# Changes to a nanobody against a Pedobacter peptidase-domain protein

The starting design was a 122-residue nanobody (VHH) modelled against a peptidase S24/S26A/S26B/S26C domain-containing protein from Pedobacter. All structures and binding effects here were computed, not measured, and may be mistaken.

Target sequence, possibly a single domain: MREVELFKRGTAQTLVPLFAKDEKLTFQSPVSEYEQLRTTLNTEGEVSSHELYFAKVIGEGMIASGIFPDDMLVVDQSLEPEQGDIVVCELAGSFMLRAYYTKAGRAYLLADNNYFKPVELDKGANCRIWGVVPFSLIDQRRRKNARISRFEQFLR

Starting nanobody: QVQLQESGGGLVQAGGSLRLSCAASGNTLSRRIMGWYRQAPGKEREFVASISYKGTALYADSVKGRFTISRDNAKNTVYLQMNSLKPEDTAVYYCAVNLRFWYSTNLEDNYWGQGTQVTVSS

Modelled complex:
């Protein structure tokens, strides 16, 4: 379920918060803003919105980059991977989240987590890079229990 | 429809040089990673080099330091400069592009040219 579809509930193509009273407090979904910016930047060429996908995070491969299980990601197949980009990749039939990194004419998929070993692209199992992750959507309400536990300690 | 046409192959003495070209046609290629693979008789097709639209190059260990890949985006053409050629470099060289993924080790994901023969004599 894309968060963008909640803004499409009768509010046309613009994403507007339901309860905003002050335009300074009006925020657009990073997904909606990204799609608008991407359309503007690609006026010379054909870019389809169906090159955008969304991924739910299951693993901890990029945890040190602030990406945790149950976060939602925008995945953009129209973006070429650049140094340090987070990508969705397929390694030996499993979908994973890794950083793209090049050094000395070689490319790697690196976890931002010491538990996971680096993978060199041309020496691994079957590998595909599906797309670049330009944004993550963090469900702050799903994370509230961890915060509540910390707040209880603060008040002891 | 994507079409890839290789040229520049031939017979060369060991230690010599050749420059391969791959001209791409079709309106979907302008920003994709393009590359070279090779296949010797009785062997599987293997990666040689690739280059991104922005010029980032990757090389197989066996050719690194001897081969240089480059591209001319205005001509939609990719080049492979092969120096210090060895008899082991003898193969049919294929130009390749992947239209779906920015990187894939799966050969079936690629569109292929017809190939150009490179023969390195001792």
């Amino acid at each position: 379920m894309r968060e963008v579809e909640l803004f499409k509930r009768g509010t046309a193509q613009t994403l507007v918060p339901l309860f905003a009273k002050d335009e300074k407090l009006t925020f657009q979904s990073p997904v909606s803003e990204y799609e608008q910016l991407r359309t503007t930047l690609n006026t010379e060429g054909e870019v389809s919105s169906h090159e955008l996908y969304f991924a739910k995070v299951i693993g901890e491969g990029m945890i040190a980059s602030g990406i945790f299980p149950d976060d939602m990601l925008v995945v953009d197949q129209s973006l070429e991977p650049e140094q340090g980009d987070i990508v969705v990749c397929e390694l030996a039939g499993s979908f994973m989240l890794r950083a793209y990194y090049t050094k000395a004419g070689r490319a790697y998929l690196l976890a931002d987590n010491n538990y996971f070993k680096p993978v060199e692209l041309d020496k691994g199992a079957n590998c595909r890079i599906w797309g670049v992750v330009p944004f993550s959507l963090i469900d702050q309400r799903r994370r509230k229990n961890a915060r509540i536990s910390r707040f209880e300690q603060f008040l002891r | 429809q994507v079409q890839l046409q290789e040229s520049g192959g031939g017979l060369v003495q060991a230690g010599g040089s050749l420059r391969l070209s791959c001209a791409a046609s079709g309106n979907t290629l302008s920003r994709r990673i393009m590359g070279w693979y090779r296949q010797a008789p009785g062997k599987e097709r293997e990666f040689v080099a690739s280059i991104s639209y922005k010029g980032t190059a990757l090389y197989a260990d066996s050719v690194k330091g001897r081969f240089t890949i480059s591209r001319d985006n205005a001509k939609n053409t990719v080049y492979l400069q092969m120096n210090s050629l060895k008899p082991e470099d003898t193969a049919v060289y294929y130009c390749a592009v992947n239209l779906r993924f920015w990187y894939s080790t799966n050969l079936e994901d690629n569109y292929w040219g017809q190939g150009t023969q490179v023969t390195v004599s001792s």

Numbering runs sequentially along each chain, without an antibody scheme.

The nanobody's CDR3 lay along the target strand from Cys127 to Trp130. Binder Tyr103 and Thr105 made backbone hydrogen bonds to this strand, Phe101 packed on it, and Asp109 formed a salt bridge with its Arg128. Binder Trp102 rested on the target loop from Gln77 to Pro81. In CDR2, Ser52 and Lys54 met target Glu80 and Glu82, while framework Asp61 paired with target Arg106 and Lys123.

Each mutant was built on, and compared with, the running best.

## 1. Y53H

Y53H left the modelled interaction essentially unchanged and was not kept. In CDR2, the binder's tyrosine had only grazed target Glu80, whereas histidine packed against it and formed a hydrogen bond. Binder Arg32 also gained a salt bridge with target Glu51. The contacts do not explain why these additions brought no benefit.

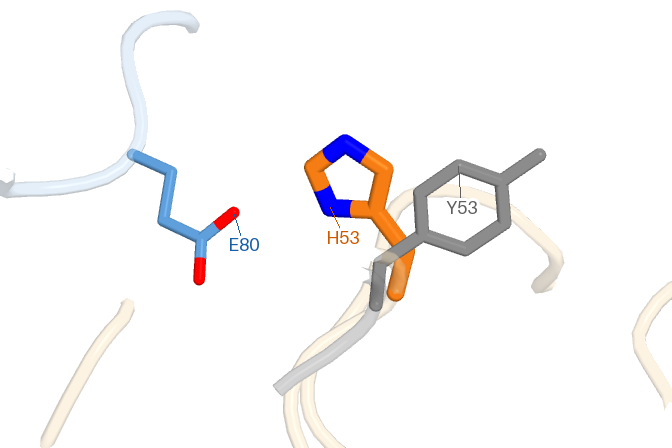
Y53H beside target Glu80, with the old side chain in gray, the new one in orange and target residues in blue. Only one of the repeated predictions is pictured each time, with dashes for its possible hydrogen bonds; the text goes by what most predictions agree on, which may be fewer bonds.

## 2. R100K/Y103W/S104L/D109R

R100K/Y103W/S104L/D109R was predicted to destabilize the complex severely, leaving no reliable pose. Within CDR3, Tyr103 had packed on target Leu121, Cys127 and Ile129, while Arg100 and Ser104 had been marginal. Tryptophan may have been too bulky, and arginine at 109 would repel target Arg128, the aspartate's former partner, but neither effect was isolated.

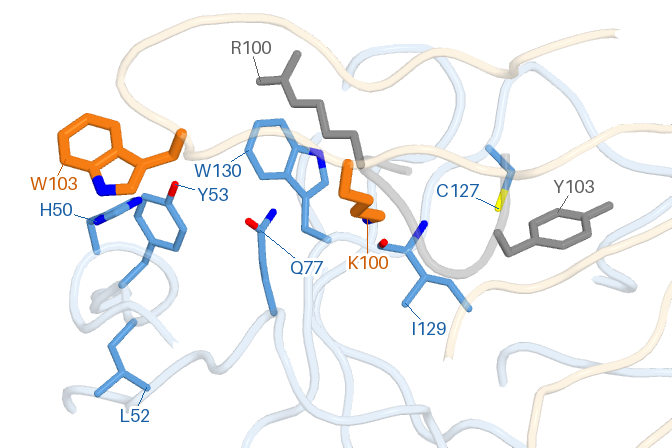
Y103W and R100K, laid onto the earlier design's pose, with target Tyr53, Cys127, Ile129 and Trp130.

## 3. S52V/L58K/F101L/Y103F

With S52V/L58K/F101L/Y103F, the modelled interaction became far weaker and the nanobody's placement uncertain. Valine could not replace the hydrogen bond from Ser52 to target Glu80, and lysine put a positive charge where Leu58 had packed on target Arg106. CDR3 also lost the ring at 101 and the hydroxyl at 103. Any of these could have contributed.

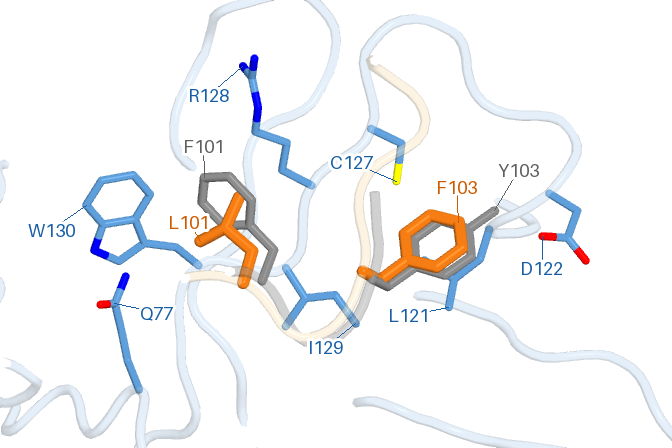
Y103F and F101L near target Leu121 and Cys127 to Trp130.

## 4. R32V/L58S/W102Y/N106H

R32V/L58S/W102Y/N106H greatly destabilized the predicted complex, and no dependable arrangement emerged. Binder Arg32 and Asn106 had made little contact. Trp102, however, had covered target Ser78 to Pro81 and hydrogen-bonded to the backbone of Gln77 and Leu79. Tyrosine may have fitted that loop poorly, though shortening binder Leu58 could also have cost packing.

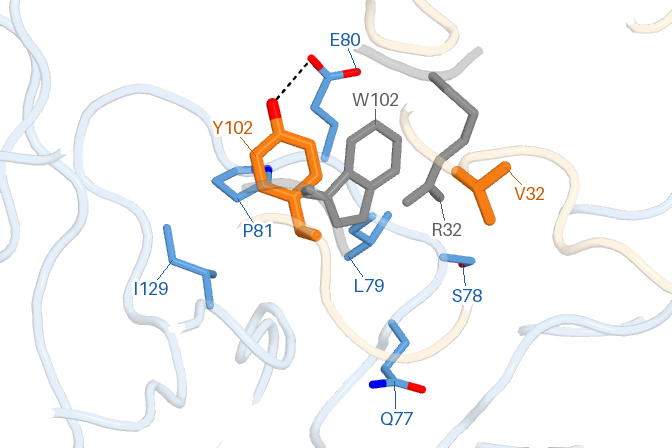
W102Y and R32V near the target loop from Gln77 to Pro81.

## 5. Y103T

Y103T alone made the modelled interaction much weaker, with no trustworthy pose. The binder's tyrosine had packed among target Leu121, Cys127 and Ile129 and hydrogen-bonded to the backbone of Leu121 and Asp122. Threonine is probably too short to fill that space or reach those backbone atoms.

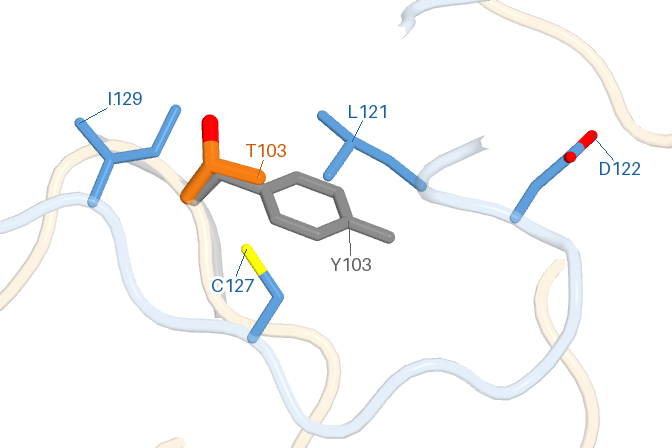
Y103T with target Leu121, Asp122, Cys127 and Ile129.

## 6. R100N/F101Q/W102K/E108D

A large predicted destabilization followed R100N/F101Q/W102K/E108D, and the binder's position was unresolved. Arg100 and Glu108 had only brushed the target, whereas Phe101 and Trp102 had packed on its strand and loop, respectively. Exchanging both rings for flexible polar side chains plausibly removed that packing, although the changes were not separated.

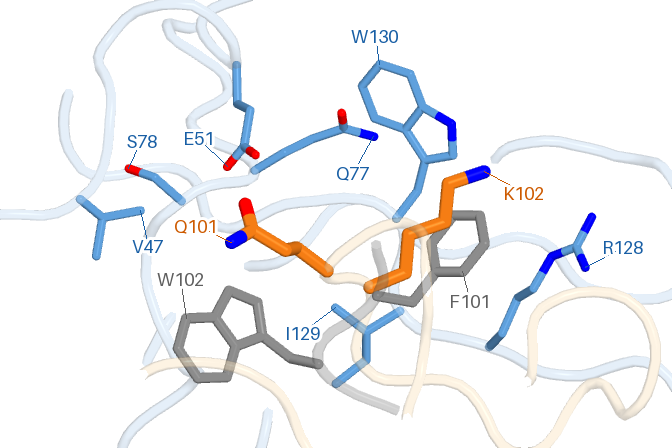
W102K and F101Q near target Gln77, Ser78, Arg128 and Trp130.

## 7. F101E

F101E was predicted to destabilize the complex sharply, and the model found no convincing placement. The binder's phenylalanine had lain against target Arg128 and Trp130. Glutamate could in principle pair with the arginine, so the result suggests that this spot favors a flat, nonpolar ring over a complementary charge.

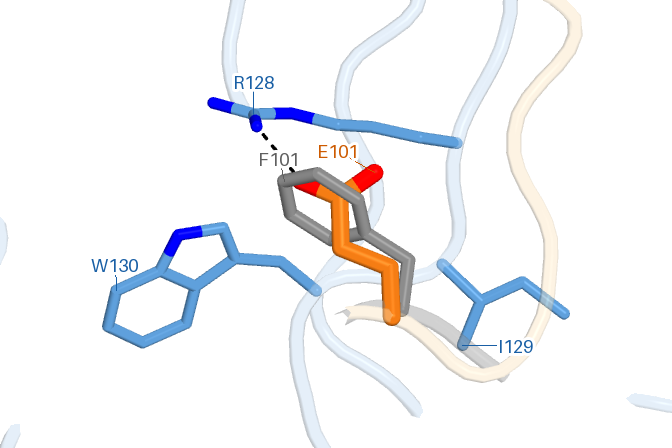
F101E beside target Arg128, Ile129 and Trp130.

## 8. Y103N

The modelled interaction weakened greatly with Y103N, again without a settled pose. Asparagine can form hydrogen bonds but, like threonine, lacks the length and ring of the binder's tyrosine. Together, these mutants suggest that a small polar group cannot replace the packing on target Leu121, Cys127 and Ile129.

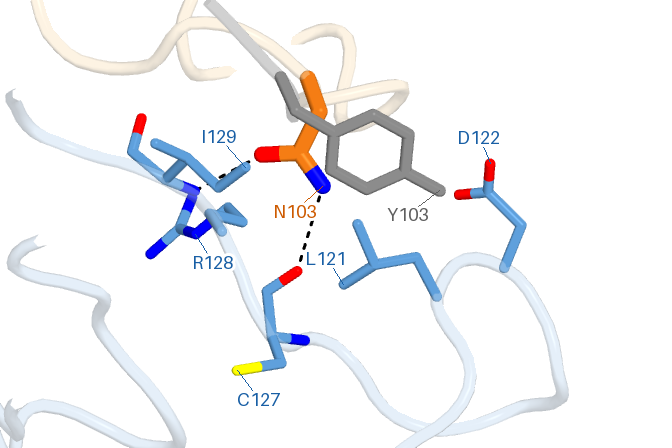
Y103N among target Leu121, Asp122, Cys127 and Ile129.

## 9. T105H

T105H left the modelled interaction far weaker and the binding geometry in doubt. Binder Thr105 had hydrogen-bonded to the backbone of target Cys127 through both its main chain and its side chain. Histidine lacks the hydroxyl, and its larger ring may have prevented the two backbones from approaching closely.

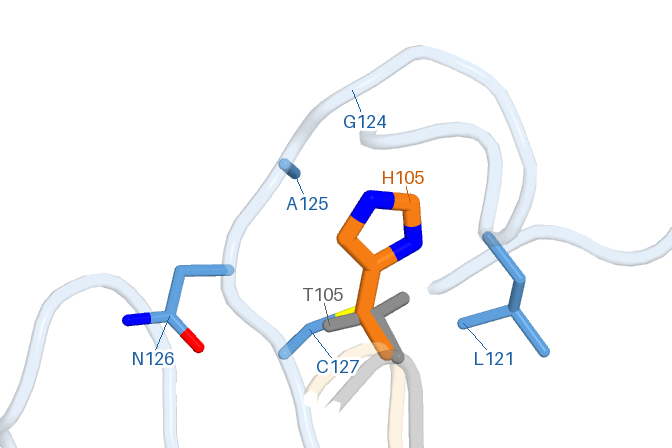
T105H beside the target segment from Gly124 to Cys127.

## 10. K54I

K54I strongly destabilized the predicted complex, which no longer had a well-defined pose. Lys54 in CDR2 had formed a salt bridge with target Glu82. Isoleucine cannot make that pair and is probably a poor neighbour for a loop that also carries Glu80.

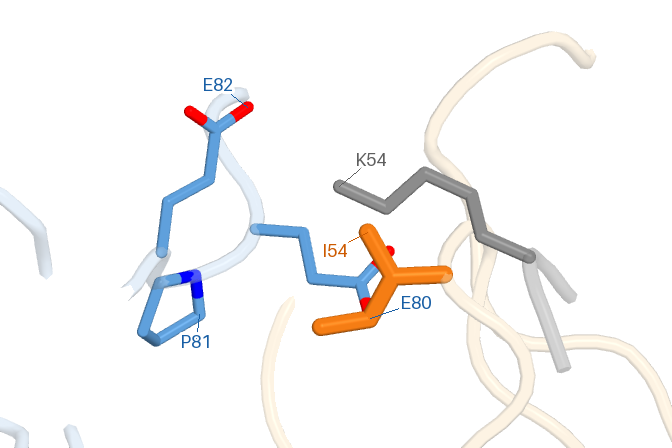
K54I facing target Glu80, Pro81 and Glu82.

## 11. R32N

R32N made the modelled interaction stronger, and this mutant became the running best. In CDR1, the arginine had skimmed target Gln77, and asparagine made no persistent contact. Instead, binder Arg31 gained a salt bridge with target Glu51 and packing on Ser78, while binder Asn106 packed on target Arg128. Binder Tyr103 lost its hydrogen bond to the backbone of target Asp122. The benefit appears indirect, perhaps from letting neighbouring side chains settle differently.

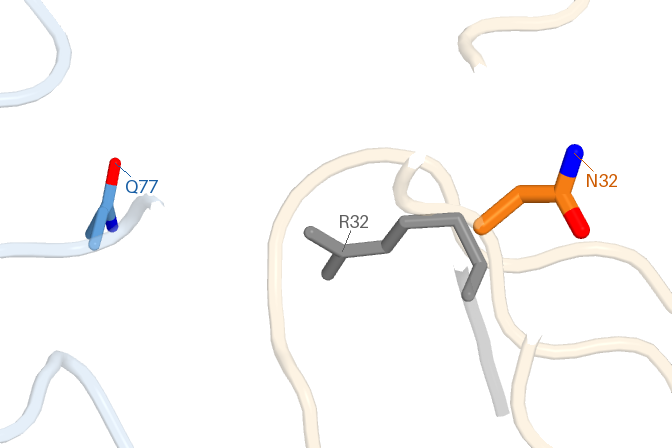
R32N near target Gln77.

## 12. N106F

N106F was predicted to stabilize the complex and joined R32N in the running best. In CDR3, the asparagine had packed only on target Arg128, whereas phenylalanine extended across Asn126, Cys127 and Arg128. Binder Trp102 also picked up packing on target Ser78. The broad ring probably covered more of the strand and the nonpolar stem of the arginine.

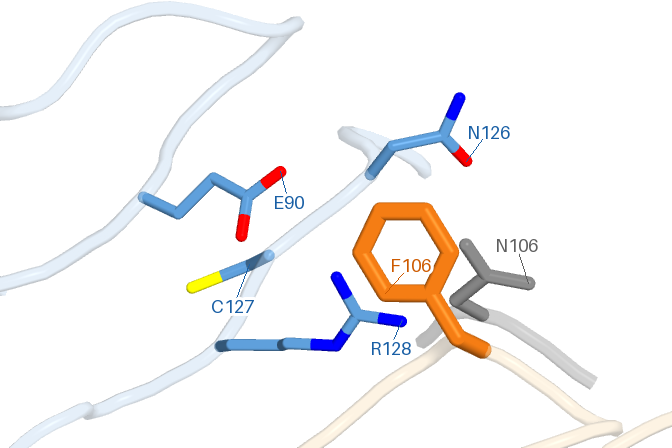
N106F with target Glu90, Asn126, Cys127 and Arg128.

## 13. I33E

I33E made no appreciable difference to the modelled interaction and was set aside. The CDR1 isoleucine had no lasting target contact, while glutamate formed a salt bridge with target Lys123. Binder Asp61 lost its own bridge to that lysine, along with its unfavorable proximity to target Glu120 and Asp122. Lys123 had in effect changed partners, which may explain the even result.

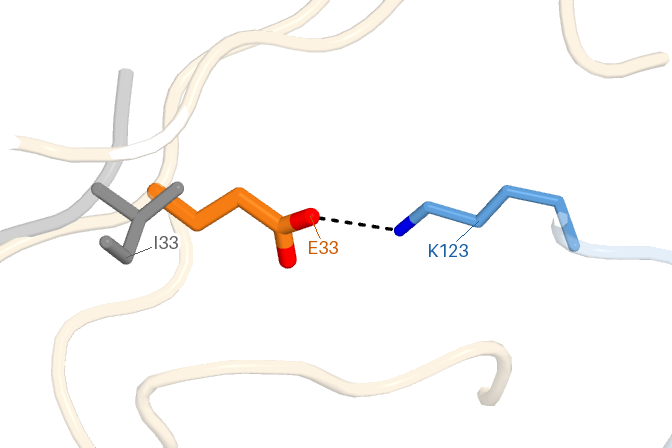
I33E beside target Lys123.

## 14. Y59R/W102N/Y103M/F106M

Y59R/W102N/Y103M/F106M was predicted to destabilize the complex heavily, and the binder could not be placed with confidence. Tyr59 in CDR2 had by then only grazed target Asp122. The other changes stripped CDR3 of rings that had packed on the target's Ser78 to Pro81 loop and around Cys127. That combined loss is a likely cause, though the individual shares are unknown.

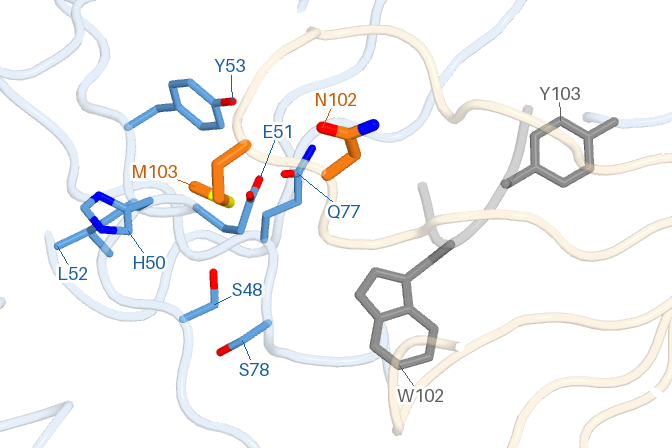
Y103M and W102N, laid onto the earlier design's pose, with target His50, Tyr53, Gln77 and Ser78.

## 15. R31L/W102I/Y103F/S104D

The modelled interaction was much weaker for R31L/W102I/Y103F/S104D, whose pose remained undetermined. Binder Arg31 and Ser104 had made only slight contact in the running best. Isoleucine and phenylalanine kept positions 102 and 103 hydrophobic but removed the indole NH and the hydroxyl, both able to bond to target backbone. Hydrophobicity alone may not suffice there, although the accompanying changes cloud that inference.

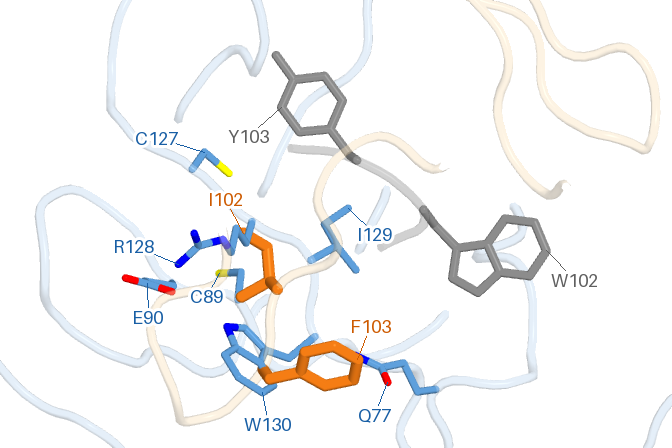
W102I and Y103F, laid onto the earlier design's pose, with target Gln77 and Cys127 to Trp130.

## 16. I33E/L58I/Y59H/L99R

I33E/L58I/Y59H/L99R strengthened the modelled interaction and became the running best, with a shifted pose. Binder Glu33 again paired with target Lys123. Leu58 had only skirted target Gly105 and Ala107, but Ile58 packed on Asp122 and Lys123. Binder His59 made no sustained contact, and Arg99 just reached target Ser49.

Binder Phe47 and Tyr103 now also packed on target Lys123, and Tyr103 hydrogen-bonded to its backbone. Binder Ser52 lost its bond to target Glu80, while binder Asp61 lost its bridge to target Arg106 but escaped the like charge of Glu120. Enclosing Lys123 may explain the gain, yet no single change can be credited, and I33E alone had been neutral.

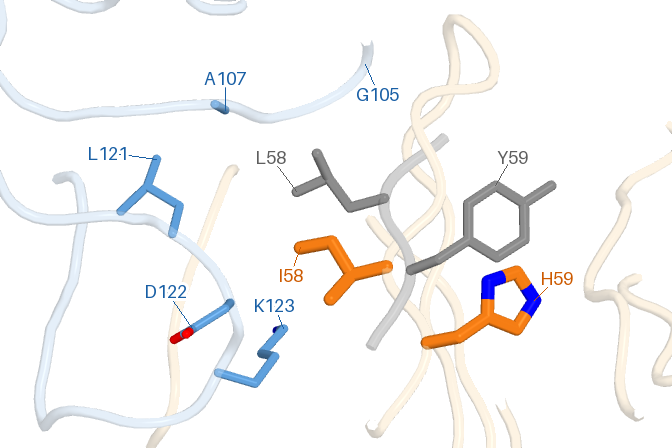
L58I and Y59H with target Gly105, Ala107, Asp122 and Lys123.

## 17. S50A/R100F/F101L/Y103H

S50A/R100F/F101L/Y103H greatly destabilized the predicted complex and gave no credible pose. Binder Ser50 had lightly touched target Lys123, and Arg100 had hydrogen-bonded to target Tyr53, which phenylalanine cannot do. Leucine at 101 and histidine at 103 probably offered less surface than the rings they replaced, but their effects could not be separated from the rest.

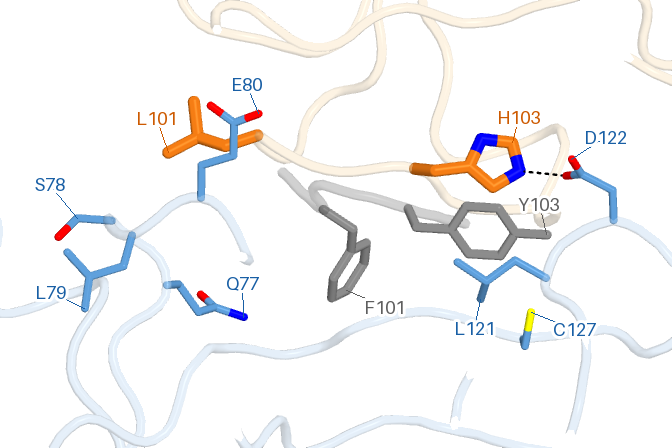
Y103H and F101L with target Gln77, Leu121, Asp122 and Cys127.

## The final design

The best design overall was mutant 16, carrying R32N/I33E/L58I/Y59H/L99R/N106F. Its modelled interaction was far stronger than that of the starting design, although the interface was predicted with only moderate confidence.

Final nanobody: QVQLQESGGGLVQAGGSLRLSCAASGNTLSRNEMGWYRQAPGKEREFVASISYKGTAIHADSVKGRFTISRDNAKNTVYLQMNSLKPEDTAVYYCAVNRRFWYSTFLEDNYWGQGTQVTVSS

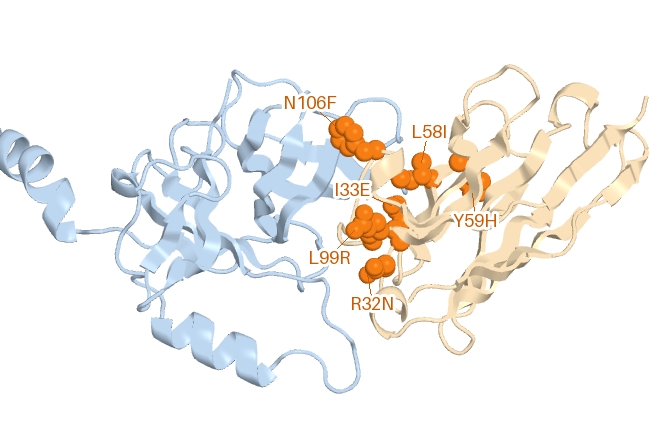
The whole final complex, with the target in pale blue, the binder in pale orange and side chains that differ from the start as orange spheres.

## What the predictions favor

The predictions favor an aromatic CDR3 paired with the backbone of the target's Cys127 to Trp130 strand. Single changes supported a long ring at binder position 103 (Tyr), a nonpolar ring at 101 (Phe), a small hydroxyl-bearing side chain at 105 (Thr) and a broad ring at 106 (Phe). Trp102 appeared well suited to the target's Gln77 to Pro81 loop, but it was never changed alone.

Around this core, the models favor a positive side chain at binder position 54 for target Glu82, and asparagine over arginine at 32. The final model also placed binder Glu108 and Asp109 against target Arg128, and Glu33, Phe47 and Ile58 around target Lys123, although their individual contributions are less certain.

The predictions argue against small polar residues at binder position 103, an acid at 101, a bulky ring at 105 and a hydrophobic replacement for Lys54. They also caution against judging a change by a new hydrogen bond or salt bridge, since Y53H and I33E each added such contacts without strengthening the modelled interaction.